Designing a nanobody against thioredoxin

The target is thioredoxin from Tritrichomonadida: MSHPENVLVLPANTQPAAFKDLVQAEAGLVLVDFFATWCPPCQRLVAEIPNLAGEYPKVKFIKVNVEENEAVASQFNVSSIPHVSFLKAGDGQPQVLETIVGFNLAKIKQTLQSLS

The starting nanobody is: QVQLQESGGGLVQAGGSLRLSCAASGSIFIIILMGWYRQAPGKQRELVAHSFIDGLTHYADSVKGRFTISRDNAKNTVYLQMNSLKPEDTAVYYCNAVRFENEDIYKPYWGQGTQVTVSS

Structure prediction before any mutation:
Amino acid sequence: MSHPENVLVLPANTQPAAFKDLVQAEAGLVLVDFFATWCPPCQRLVAEIPNLAGEYPKVKFIKVNVEENEAVASQFNVSSIPHVSFLKAGDGQPQVLETIVGFNLAKIKQTLQSLS
Amino acid sequence: QVQLQESGGGLVQAGGSLRLSCAASGSIFIIILMGWYRQAPGKQRELVAHSFIDGLTHYADSVKGRFTISRDNAKNTVYLQMNSLKPEDTAVYYCNAVRFENEDIYKPYWGQGTQVTVSS
Repeated sequence: MSHPENVLVLPANTQPAAFKDLVQAEAGLVLVDFFATWCPPCQRLVAEIPNLAGEYPKVKFIKVNVEENEAVASQFNVSSIPHVSFLKAGDGQPQVLETIVGFNLAKIKQTLQSLS
Repeated sequence: QVQLQESGGGLVQAGGSLRLSCAASGSIFIIILMGWYRQAPGKQRELVAHSFIDGLTHYADSVKGRFTISRDNAKNTVYLQMNSLKPEDTAVYYCNAVRFENEDIYKPYWGQGTQVTVSS
């Protein structure tokens, strides 16, 4: 599956402030997928992202490798993976609308439908 | 819960060696991955080395050939042998362990860190 326009792989060592600015610049819903390459359930979710992005083209999908972006993961209190955060721009900082821990595609689709 | 305690840090001259240890506690039996990260002043935390349960190891390019990771499963302990130390290796070194929760969830744990200072 190709890399859709609304999917971003967060560059390694992105500063937390830069990540917050990235989210604050988005007009709509942002889905953040915190993952690691050695994590099988994370890879199952990563494999679904292109299809979700095609179904929800107004949603921005950001993939964050926690080994490459520990500081960003820490700011979002990521303790188990995969960890999915649903965000929108807020007053001065992103607003967390919903969090889903673990691979749960049904819940993710339901949340996308509800919030998008 | 898994608790990790690092030890073995300290001050050492450039070219010297240190051996870091990290002991895991909290009644854990399956740790898929143990490893070391480091954070220098003003920099982001970076990977140093991983040791997987199946024996696979992985090293950052900056330490390859100088550092060796090993595990002692009987003691639930991971080690980092650091040889040919350079001033740029100065950092707080953090132990990392990843617990298998289930097929849908993996849980990483972190130690509090141990300081390594390499003088020129």

The site takes in the target's W38, C39, P40, P41 and R44, the loop from V78 to P82, and V101 to F103. It extends over E67, E70 and A71 to the stretch from N13 to P16. Residues are numbered sequentially along each chain, not by an antibody convention.

All structures and binding effects here are computed, and none is measured. Each round alters the template, the best design so far, and is compared with it. The starting nanobody has no reliably modelled position on the target.

Round 1. If I had to sum up D104T, in the binder's CDR3, in a word, the prediction would be "worse". Threonine removes a negative charge, but neither version settles on the target, so no contact explains the result. The template stays.

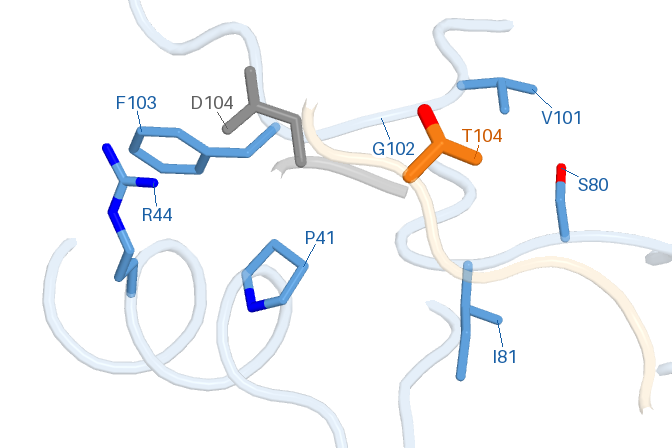
D104T is shown near target P41, R44 and F103, with the old side chain gray, the new one orange and target residues blue. Here and below, any dashes link polar atoms that lie close in one sampled model; the text counts only contacts that most of the models share.

Round 2. Binding is evaluated for D104W, which is predicted to hurt it. A large aromatic ring leaves the binder's placement just as uncertain, and aspartate remains.

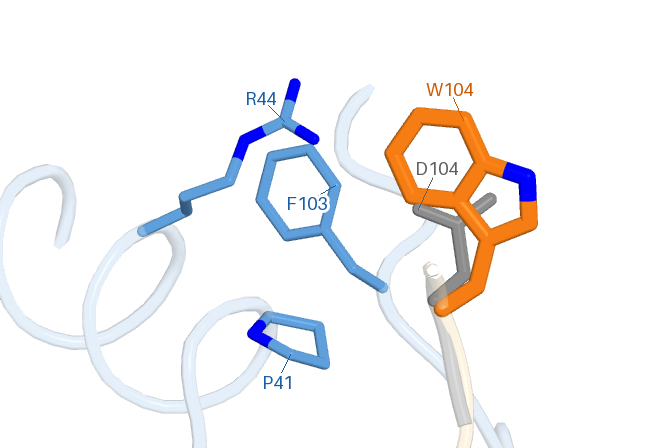
D104W is shown with target P41, R44 and F103.

Round 3. The binder is altered by D104E, and its predicted grip loosens. Glutamate keeps the charge on a longer side chain, but there is still no dependable interface to interpret. The template is unchanged.

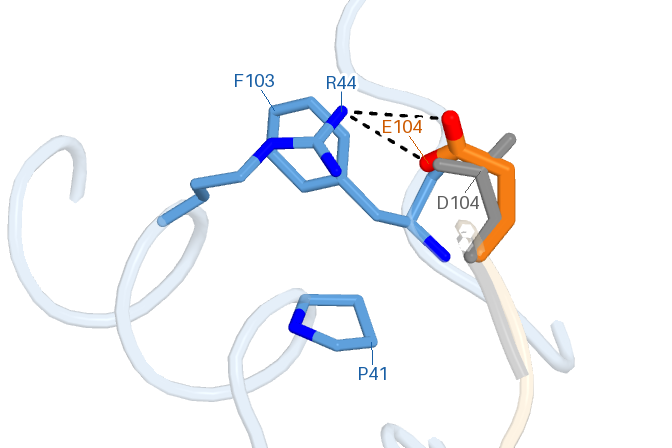
D104E is shown with target P41, R44 and F103.

Round 4. Introduced together into CDR3, D104Y and I105L impair predicted binding. The binder again finds no clear position, and the two effects cannot be separated. Neither is kept.

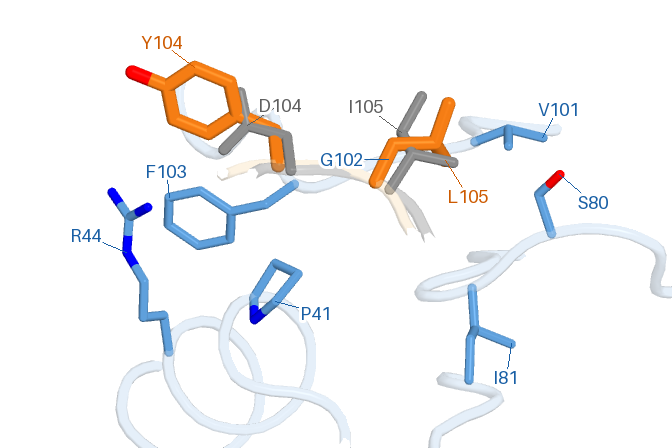
D104Y and I105L are shown near target R44, I81, G102 and F103.

Round 5. For I32Y, in CDR1, the prediction is "far better". The binder now takes a definite position, with its Y32 against target P40. Aromatic rings often stack well on proline, which may help anchor the loop. This design becomes the template.

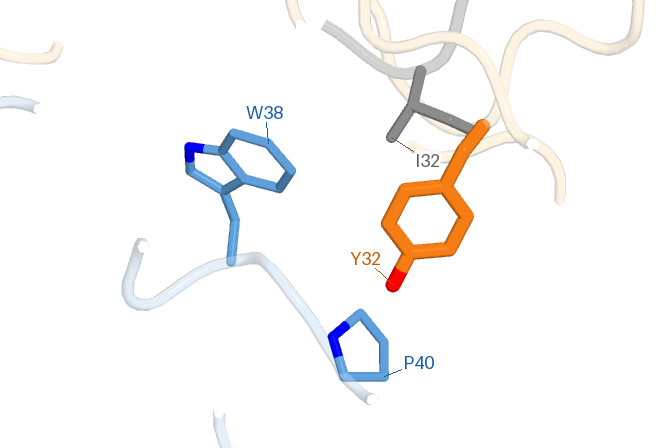
I32Y is shown with target W38 and P40.

Round 6. Binding is evaluated for the neighbouring replacement L33Y, which is predicted to hurt it greatly. The binder's L33 lies against target W38, whereas with tyrosine the whole placement becomes uncertain. The larger ring may be hard to accommodate in this template, which keeps leucine.

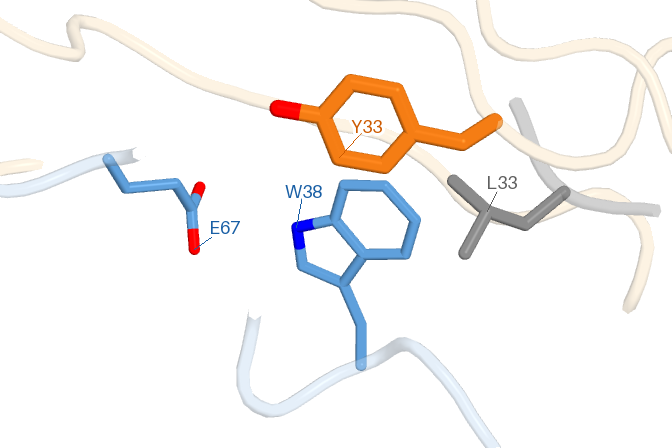
L33Y is shown with target W38 and E67.

Round 7. The binder is altered by Y32L, and its predicted grip loosens sharply. The ring that met target P40 is gone, and so is the defined binding position. Leucine fares poorly here, as isoleucine does, suggesting that hydrophobicity alone is not enough. Y32 stays.

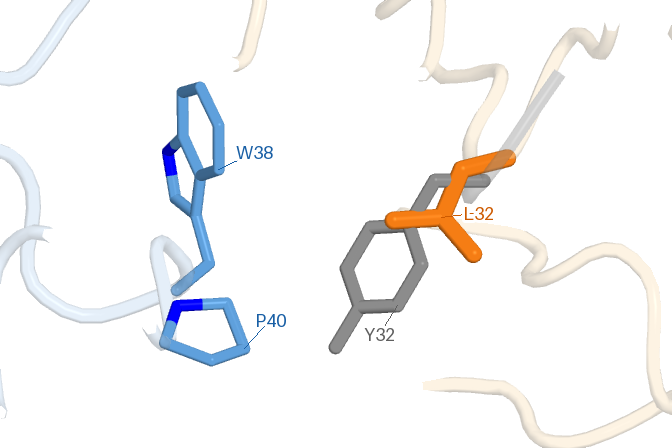
Y32L is shown with target W38 and P40.

Round 8. When introduced into CDR3, P108M improves predicted binding. Proline touches target W38, while methionine reaches target V78, S79 and I81 and forms a backbone-to-backbone hydrogen bond with S79. Proline has no backbone NH to donate, so the gain may come from the main chain as well as the flexible, nonpolar side chain.

Other contacts shift too. Binder Y32 moves from target P40 to W38, and binder H50 gains a hydrogen bond to target E67 as binder Y37 loses touch with it. Binder Q44 now bonds to the backbone of target N13. M108 joins the template.

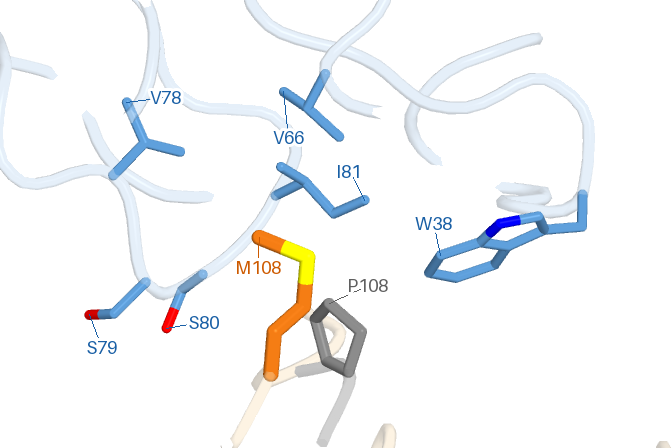
P108M is shown with target W38, V78, S79 and I81.

Round 9. The prediction for L33N, in brief, is "far worse". Asparagine makes no lasting contact where leucine meets target W38, and binder Y32 loses W38 as well. A small polar group probably covers the tryptophan poorly. L33 is retained.

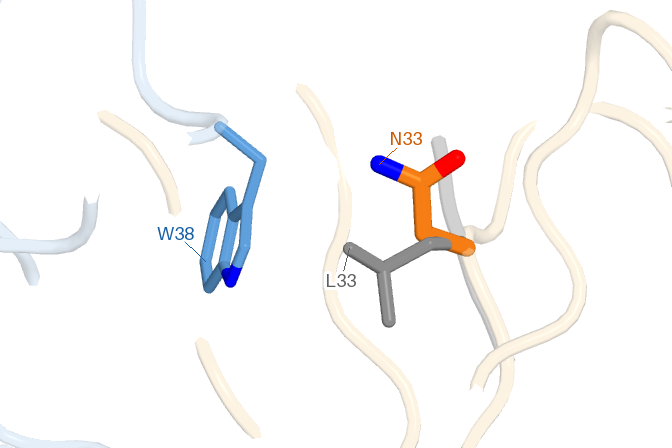
L33N is shown with target W38.

Round 10. Binding is evaluated for D104W on the current template, and it is predicted to be neither helped nor hurt. Aspartate forms a salt bridge with target R44 and meets target F103 through packing and a backbone hydrogen bond. Tryptophan gives up the salt bridge but keeps the F103 contacts, while binder Y37 gains target E70. The charge therefore seems dispensable here, though the template keeps D104.

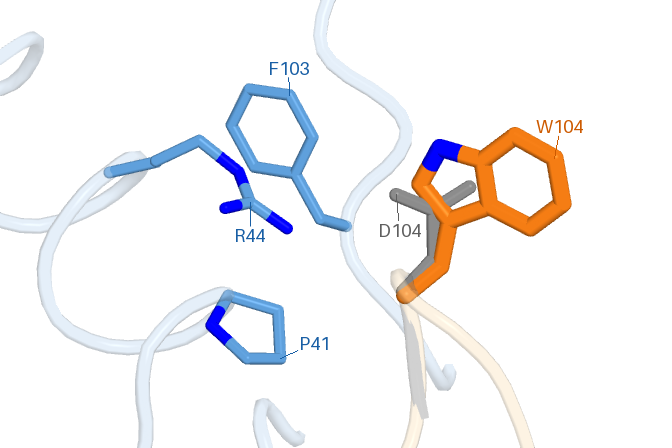
D104W is shown with target P41, R44 and F103.

Round 11. The binder is altered by I28G, and its predicted grip is about as it was. Neither residue at this CDR1 position stays in touch with the target, which fits the lack of effect. I28 remains.

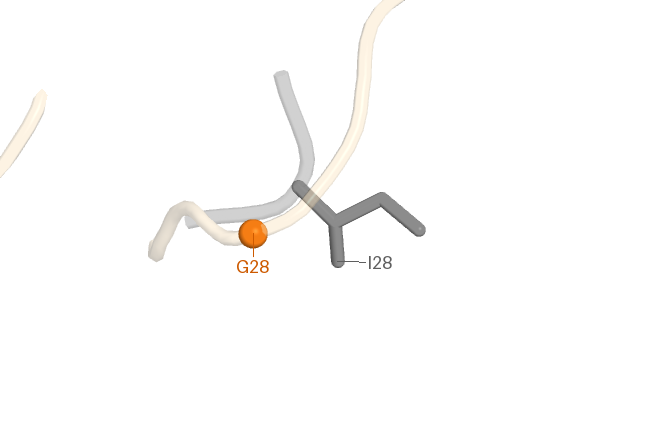
I28G is shown, with no target residue close enough to draw.

Round 12. When introduced into CDR3, I105Q has little effect on predicted binding. Isoleucine rests against target G102, whereas glutamine only grazes it and nearby residues, including P41, I81 and V101. Snug nonpolar packing apparently matters little at this position. The template stands.

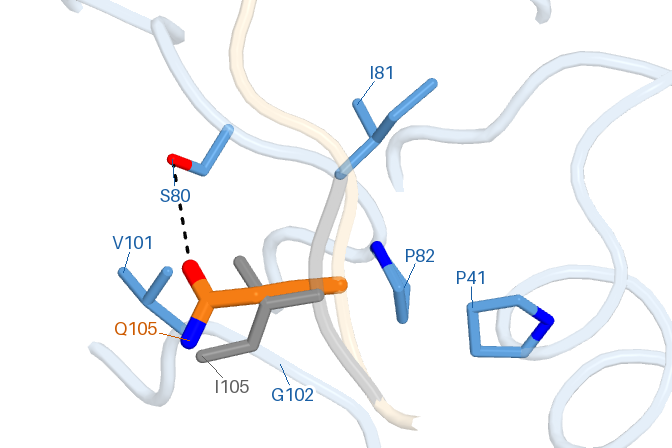
I105Q is shown near target P41, I81, V101 and G102.

Round 13. In a word, the prediction for L33F is "worse". Phenylalanine meets target W38 as leucine does, and binder M108 also gains contact with W38. These contacts do not explain the decline, but an aromatic ring alone is evidently no advantage here. Leucine stays.

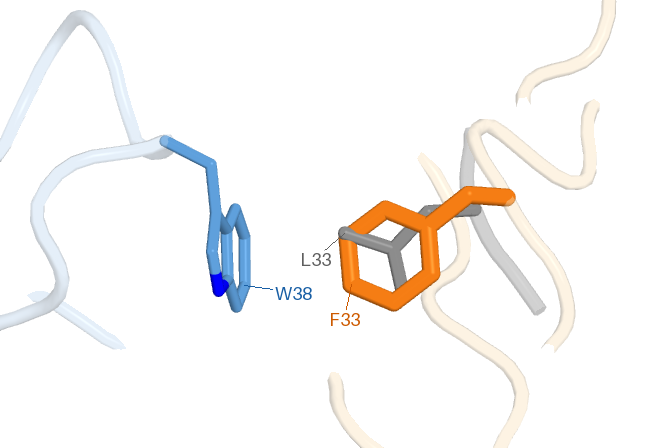
L33F is shown with target W38.

Round 14. Binding is evaluated for L33Y with N102T, which together are predicted to leave it about the same. Binder Y33 keeps the contact with target W38 and also reaches target E67, forming a hydrogen bond that leucine and phenylalanine cannot offer. Binder Y37 gains target E70, while CDR3 position 102 makes no persistent contact before or after.

The contrast with round 6 suggests that tyrosine's effect depends on its surroundings, since both M108 and T102 are now present. Neither replacement is carried forward.

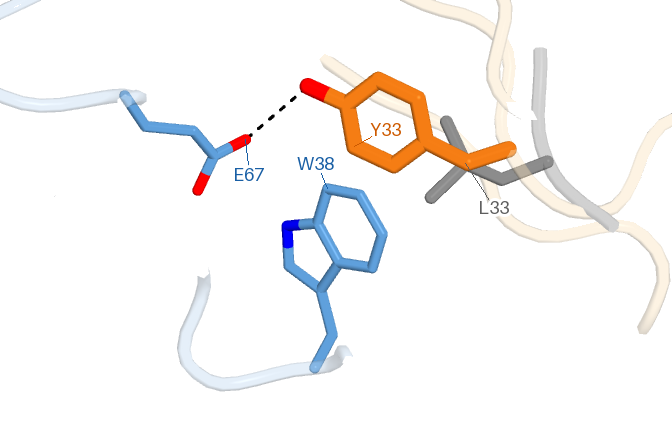
L33Y is shown with target W38 and E67.

Round 15. The binder is altered by Y106H, in CDR3, and its predicted grip loosens greatly. Tyrosine lies against target W38, P40 and P41 and shares a backbone hydrogen bond with target I81. Histidine keeps all of these and adds target C39, so the contacts alone do not account for the drop. Its smaller, more polar ring may suit this nonpolar patch less well. Y106 is kept.

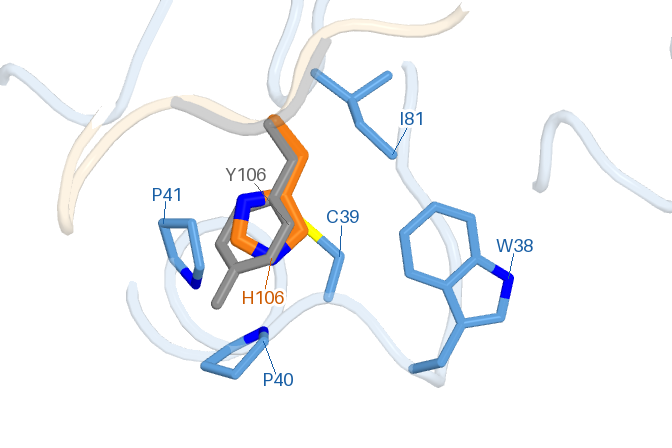
Y106H is shown with target W38, C39, P40, P41 and I81.

Round 16. Introduced together, L33Y and the CDR2 replacement F52L improve predicted binding. Y33 again spans target W38 and E67, with a hydrogen bond to the glutamate, and L52 touches W38 as phenylalanine does. In the binder's framework, Y37 gains target E70 and L47 gains target E67. Binder Q44 loses target N13, and binder Y106 loses W38.

The smaller leucine may leave room for tyrosine beside W38, but F52L is not tested alone, so the credit belongs to the pair. Both enter the template.

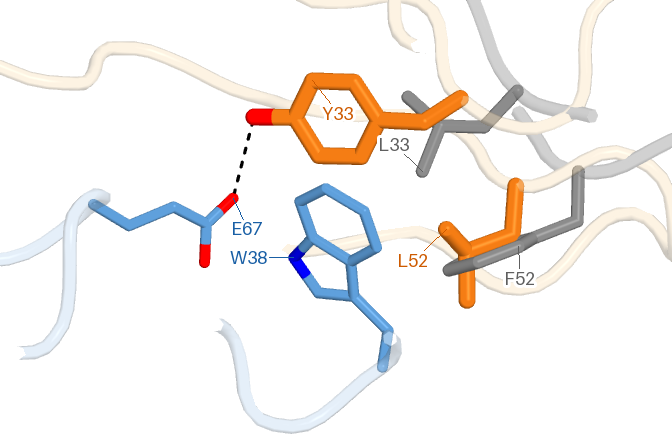
L33Y and F52L are shown with target W38 and E67.

Round 17. For Y32F with Y33R, the prediction comes down to "far worse". F32 still touches target W38 but lacks the hydroxyl with which Y32 bonds to that residue's backbone. R33 also touches W38 and trades the hydrogen bond to target E67 for a salt bridge. Binder L52 loses W38, while binder Q44 gains a bond to target Q15 and M108 gains target V78. Either replacement could be responsible, and the new salt bridge does not rescue the pair. Both tyrosines stay.

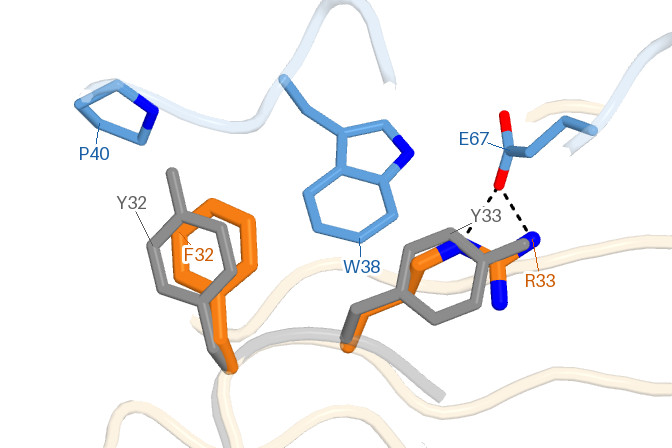
Y32F and Y33R are shown with target W38, P40 and E67.

The best design overall comes from round 16 and carries I32Y, L33Y, F52L and P108M. It is predicted to bind far better than the start, with a confidently modelled interface.

Its sequence is: QVQLQESGGGLVQAGGSLRLSCAASGSIFIIYYMGWYRQAPGKQRELVAHSLIDGLTHYADSVKGRFTISRDNAKNTVYLQMNSLKPEDTAVYYCNAVRFENEDIYKMYWGQGTQVTVSS

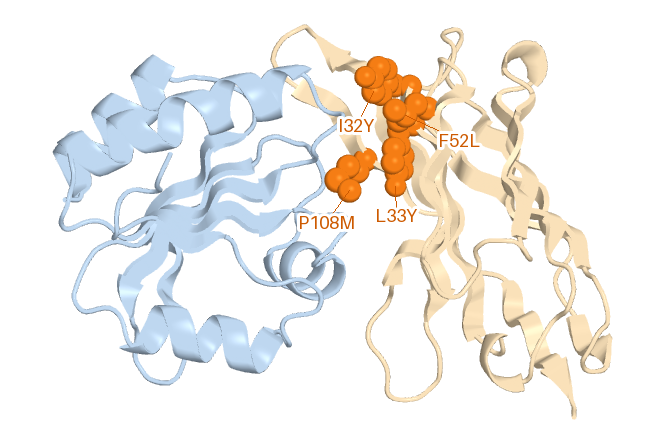
The final complex shows the target in pale blue and the binder in pale orange, with side chains that differ from the start as orange spheres.

The predictions favor a binder that surrounds target W38 with aromatic and nonpolar side chains, here Y32, Y33, L52 and V98. Position 32 does best with tyrosine, whose hydroxyl can bond to the target backbone. Tyrosine at 33 is favored alongside L52 and M108, where it joins binder H50 in hydrogen bonding to target E67.

In CDR3, they favor tyrosine at 106 over target C39, P40 and P41, and methionine at 108. The backbones of binder D104, Y106 and M108 pair with target F103, I81 and S79, respectively. Binder framework residues Y37, R45 and W110 gather around target E70, with R45 forming a salt bridge, though these positions are untested. Binder positions 28, 104 and 105 appear tolerant once the interface is established.

The predictions argue against leucine or isoleucine at binder position 32, asparagine or phenylalanine at 33, F32 combined with R33, histidine at 106 and proline at 108.